Editing a minibinder against a DUF3617 family protein

The target is a DUF3617 family protein from Gammaproteobacteria, or possibly one domain of it: MKKLFATLTLMSCSFGLLAQETLPLQSGQLLDSNPVSKVVLQEGQSKTNVWFAVETHRVEGSSNHKLSNCTLSTDLALENGRLNLQTRQMRCISTEGEIFTDKAIQAELTASTSEICTSSGGSKCSEVTLQAGQNYVFEVRKDTNLIAEYNPSREVNRIRMEQGF

The starting design is a helical minibinder of 66 residues: MSEEEIDEFEFRLAHVMIHGTPGLEEEAKEIRRQVKNSPELRKIAKEWAEEYKGIGDKFFKYILED

The site is a set of strands and their flanking loops. The binder's first helix lies across the strands, with F11 against the target's W51, T71, Q89 and R91, H15 against R91 and I93, and H19 hydrogen-bonded to T71 and the backbone of C70. The binder's I18, Y52 and I55 meet a target loop at V36, while its second helix begins beside another at S153.

All structures and binding outcomes here come from prediction, and none has been measured. Each mutant is made from, and compared with, the best design so far, which I call the parent.

We begin with E26K, W48M and K58D. E26 rests against the target's S153, W48 lies on its W51, and K58 has no lasting partner. Together the edits are predicted to strengthen binding greatly, and this mutant becomes the parent. K26 leaves S153, M48 stays on W51, and D58 remains free. The binder shifts, so that its D7 hydrogen-bonds to the target's N49, and its E8 hydrogen-bonds to Q89 and forms a salt bridge with K103. Better seating of the first helix may explain the gain, but no single edit can take credit.

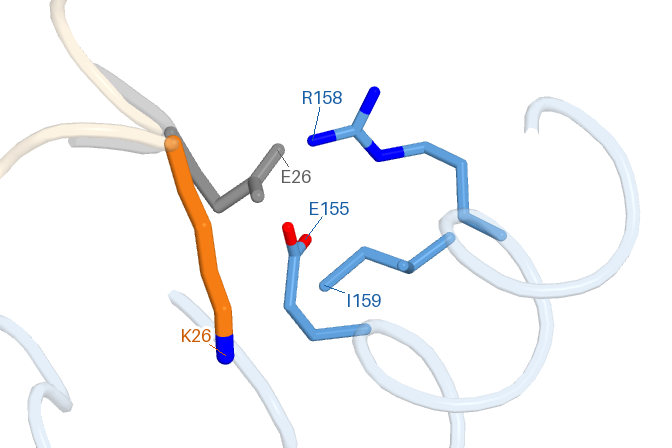
E26K near the target's E155, R158 and I159, with the old binder overlaid on the new pose, the old side chain gray, the new one orange and target residues blue. In every panel, a dashed line is a polar contact in that particular model; the text goes by what most predictions agree on, which may be fewer bonds.

Next come M17F and E27L. M17 only grazes the target's V36, while E27 forms a salt bridge with its R91. With these edits, the binder's hold is expected to loosen sharply, and no reliable placement emerges. Leucine cannot pair with arginine, and phenylalanine is bulkier and stiffer than methionine, so either could be responsible.

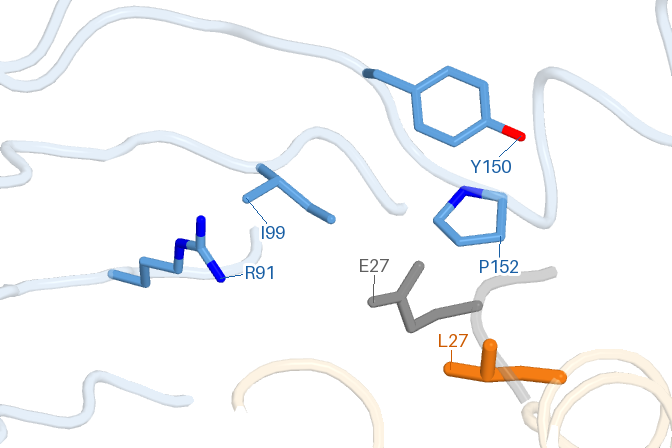
E27L with the target's R91, I99, Y150 and P152.

Another mutant combines R12H, L24M and K26Q. R12 sits near the like charge of the target's R91, L24 lies against I93, and K26 makes no regular contact. Compared with the parent, it gives looser predicted binding. H12 brushes R91, M24 keeps I93, and Q26 meets P152 and S153, with a backbone hydrogen bond to the serine. The binder's E10 and H15 gain hydrogen bonds to the target's N49 and T71 respectively, while its I18 leaves A53. These mostly favorable-looking changes do not explain the loss.

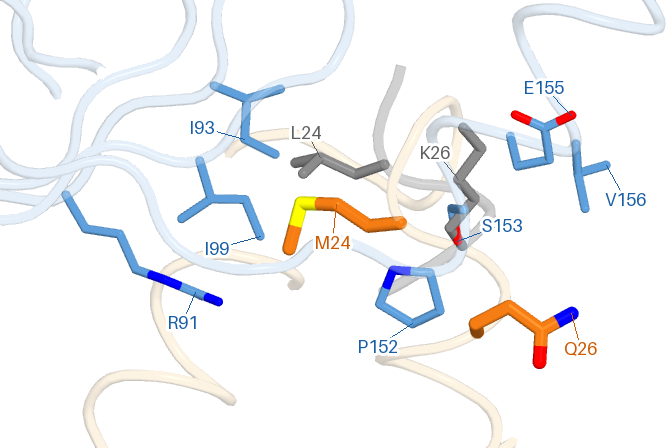
K26Q and L24M with the target's R91, I93, I99, P152 and S153.

M17Q alone replaces the methionine that skims the target's V36. It weakens predicted binding severely, leaving no dependable pose. Glutamine is similar in length but polar, so I suspect that methionine's flexible, nonpolar chain matters, perhaps for the binder's own packing.

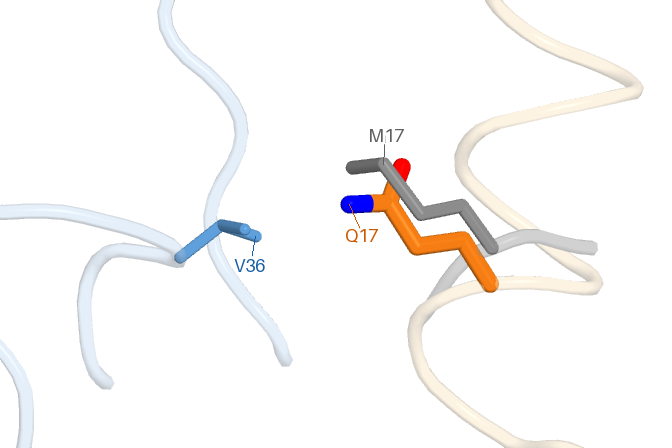
M17Q beside the target's V36.

V16L and K26R change residues that have no settled contact with the target. With them, the modelled hold tightens, and this becomes the parent. L16 stays clear, but R26 lies against the target's P152 and S153 and makes a backbone hydrogen bond to the serine. The binder shifts: G23 gains a backbone hydrogen bond to the target's N151, H15 trades the backbone of N69 for T71, and I18 leaves A53. A firmer grip on the S153 loop is a plausible reason, though Q26 made similar contacts in a poorer mutant, and V16L may contribute.

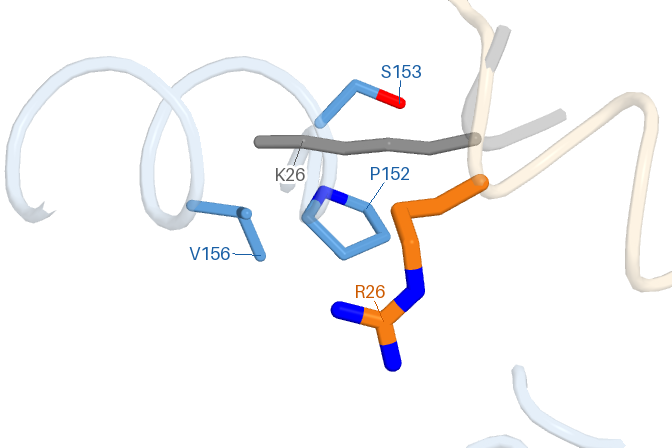
K26R with the target's P152, S153 and V156, the old binder overlaid on the new pose.

Now take E25D and Q34A. E25 has a backbone hydrogen bond to the target's S153, and Q34 is off the interface. Relative to the parent, computed binding is about equivalent, so neither edit is kept. D25 preserves the backbone bond and also hydrogen-bonds to the serine through its side chain, while A34 touches nothing. A shorter acid seems acceptable here.

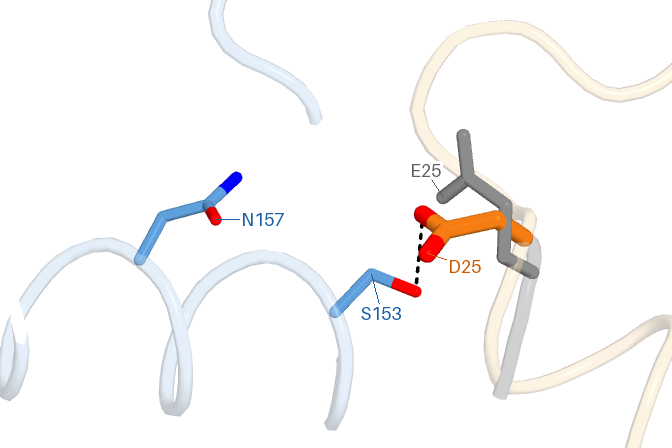
E25D with the target's S153 and N157.

E27N, E30A and R33P all fall in the second helix, where E27 pairs with the target's R91 and the others have no stable partner. They are predicted to weaken binding greatly. N27 merely grazes the target's I99, and A30 and P33 stay free. As the binder moves, its E8 takes up R91 and its H15 meets C92 and I93, but G23, E25 and R26 lose contacts with the S153 loop. Both the missing charge and a helix-breaking proline are suspects.

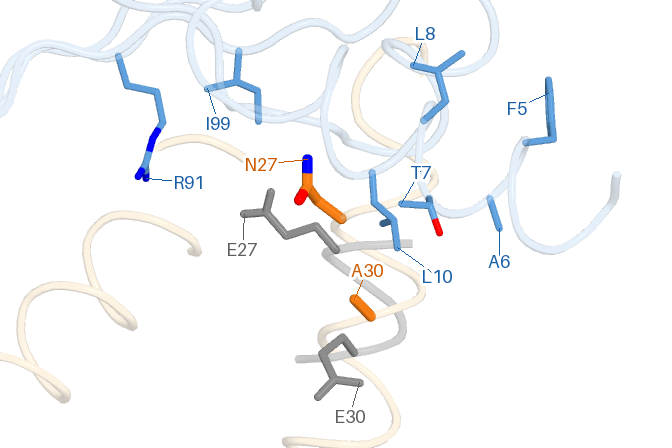
E27N and E30A with the target's R91, I99 and nearby N-terminal residues.

Then come R12N and E27D. R12 has no regular contact in this parent, and E27 bridges to the target's R91. With both edits present, the hold is expected to loosen. D27 loses the bridge, although the binder's N12 and E8 now engage R91. Its H15 picks up the target's I93, while M17 leaves W51 and E25 lets go of S153. Aspartate keeps the charge but probably lacks the reach, though R12N clouds the comparison.

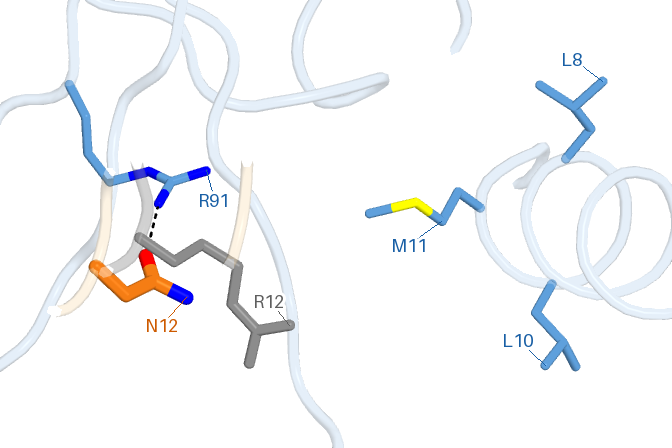
R12N with the target's R91, L8, L10 and M11.

R12E and L41Y replace residues that make no consistent target contact. Against the parent, they produce looser predicted binding. An acid near the target's R91 might seem attractive, but E12 hardly reaches it, and Y41 contacts nothing. The binder's H15 gains I93, and its E27 loses the bridge to R91, which may be the real cost.

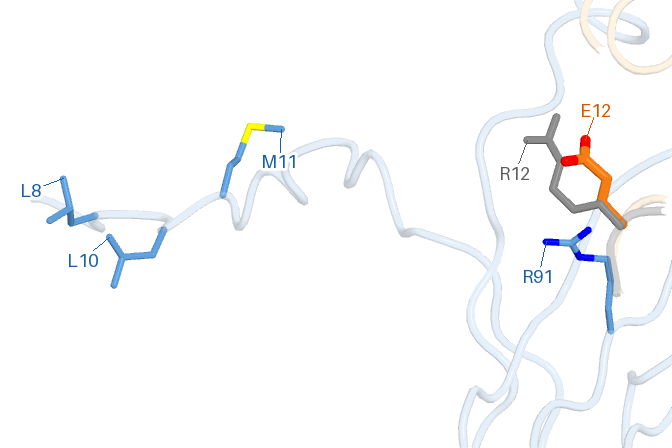
R12E with the target's R91, L8, L10 and M11.

E10T shortens a binder residue lying on the target's W51. It leaves predicted binding essentially unchanged and is not kept. T10 still sits on the ring, though the binder's D7 loses its hydrogen bond to N49. The charge at position 10 appears dispensable.

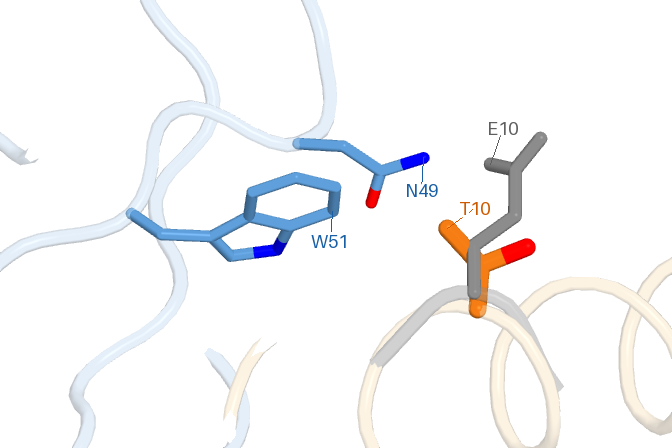
E10T with the target's N49 and W51.

G23M adds a side chain to the loop glycine whose backbone hydrogen-bonds to the target's N151. With it, the modelled hold loosens. M23 lies against the target's E96 and G97 instead, and the binder shifts, bringing H15 and H19 onto I93 and I18 onto T71. E25 and R26 lose their backbone bonds to S153. Glycine probably allows a close approach or a turn that methionine cannot.

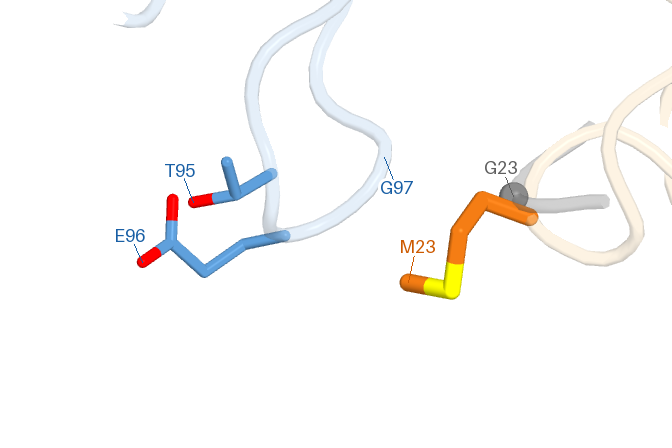
G23M with the target's T95, E96 and G97, the old binder overlaid on the new pose.

Q34L changes a second-helix residue away from the target. Compared with the parent, it gives weaker computed binding. L34 makes no contact either, yet the binder's G23, E25 and R26 lose their backbone bonds to the target's N151 and S153, and H15 gains I93. Since alanine was tolerated alongside E25D, leucine's bulk may act indirectly, but the contacts do not show how.

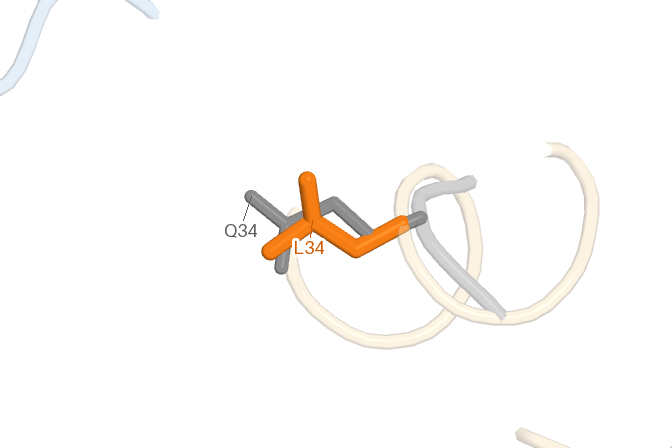
Q34L, with the old binder overlaid on the new pose and no target residue near enough to draw.

E25Q removes the charge from a residue with a backbone bond to the target's S153. It is predicted to weaken binding sharply. Q25 loses the contact, the binder shifts, and its G23 and R26 come away from N151, P152 and S153. Given that aspartate served about as well as glutamate, the negative charge seems to matter, perhaps by stabilizing the start of the second helix.

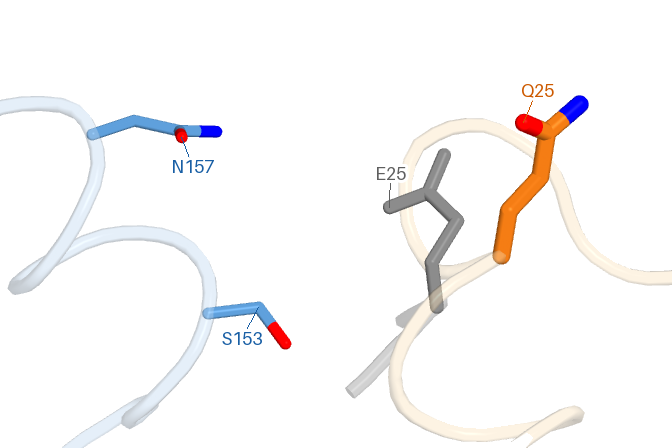
E25Q with the target's S153 and N157.

A14F and L24Y enlarge interface residues: A14 sits against the target's W51, and L24 against its I93 and I99. With these in place, the hold is expected to loosen drastically, and the binder finds no convincing position. Crowding by either ring is a likely cause.

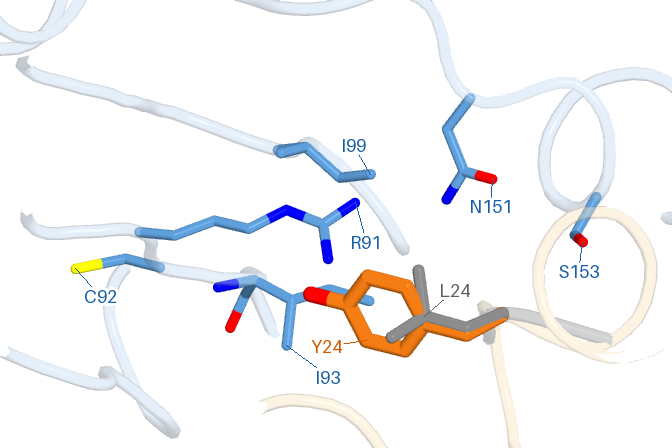
L24Y overlaid on the earlier design's pose, with the target's R91, I93, I99, N151 and S153.

E30D shortens an acid with no fixed partner on the target. Relative to the parent, it yields about the same predicted binding and is not carried forward. D30 is equally unengaged, consistent with a position outside the interface.

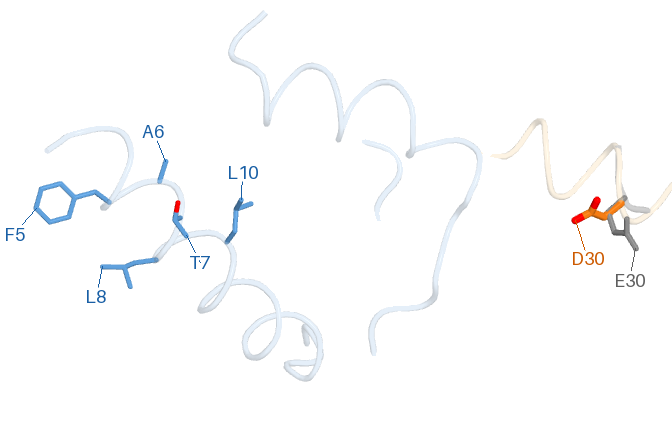
E30D with the target's F5, A6, T7, L8 and L10.

E10L returns to the binder glutamate on the target's W51. It strengthens predicted binding, giving a new parent. L10 stays on the ring, while the binder's H15 gains a hydrogen bond to the target's N69 and its H19 stops packing against C70. Leucine probably offers the indole more nonpolar surface than either glutamate or the small threonine.

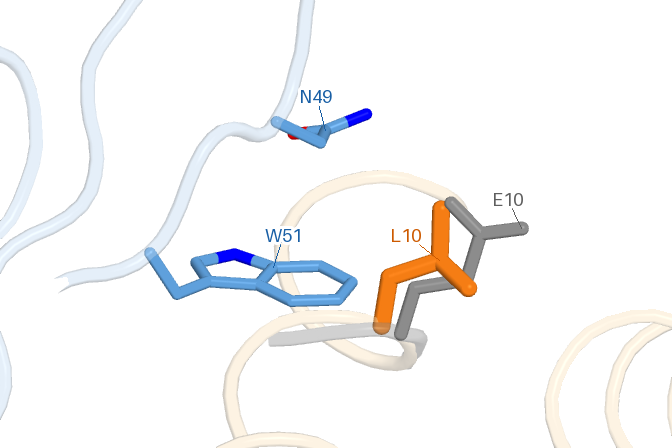
E10L with the target's N49 and W51.

E51M replaces a third-helix glutamate that forms a salt bridge with the target's K47. With it, the modelled hold loosens greatly. M51 finds no partner, and the binder's D7 also loses its bond to N49. As the only edit, it suggests that this charge pair anchors that side of the interface.

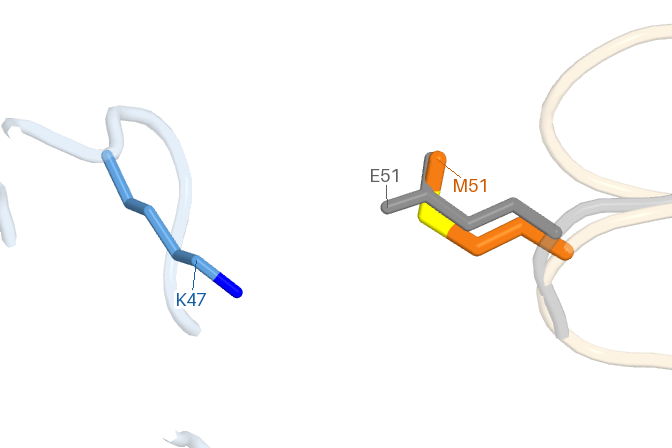
E51M beside the target's K47.

The best design overall is therefore the E10L mutant, which also carries V16L, E26R, W48M and K58D. Its modelled interface is confident, and it is predicted to bind far better than the start.

Its sequence is: MSEEEIDEFLFRLAHLMIHGTPGLEREAKEIRRQVKNSPELRKIAKEMAEEYKGIGDDFFKYILED

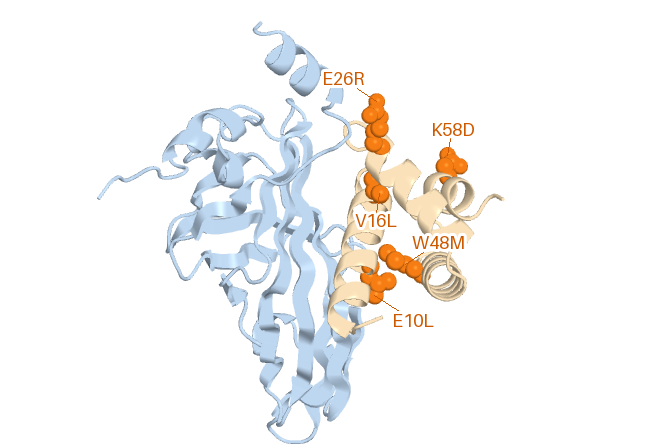
The final complex, with the target pale blue, the binder pale orange and the side chains that differ from the start as orange spheres.

For this target, the predictions favor a nonpolar cover over W51, supplied by the binder's L10, F11, small A14, M48 and Y52, with I18 and I55 on the target's V36 and L24 on its I93 and I99. Histidines at binder positions 15 and 19 provide hydrogen bonds around the target's N69 and T71, although neither they nor F11 were varied. Acids meet the surrounding positive charges: the binder's E51 pairs with K47, E27 with R91, D7 with R88 and E8 with K103. The target's loop from N151 to S153 is best held with glycine at 23, an acid at 25 and arginine at 26.

The predictions argue most clearly against neutralizing binder positions 25 or 51, putting glutamine at 17, or adding bulk at 23 or 34. On evidence from combined edits only, they also disfavor replacing R12 or E27, aromatic rings at 14, 17 or 24, and proline within the second helix.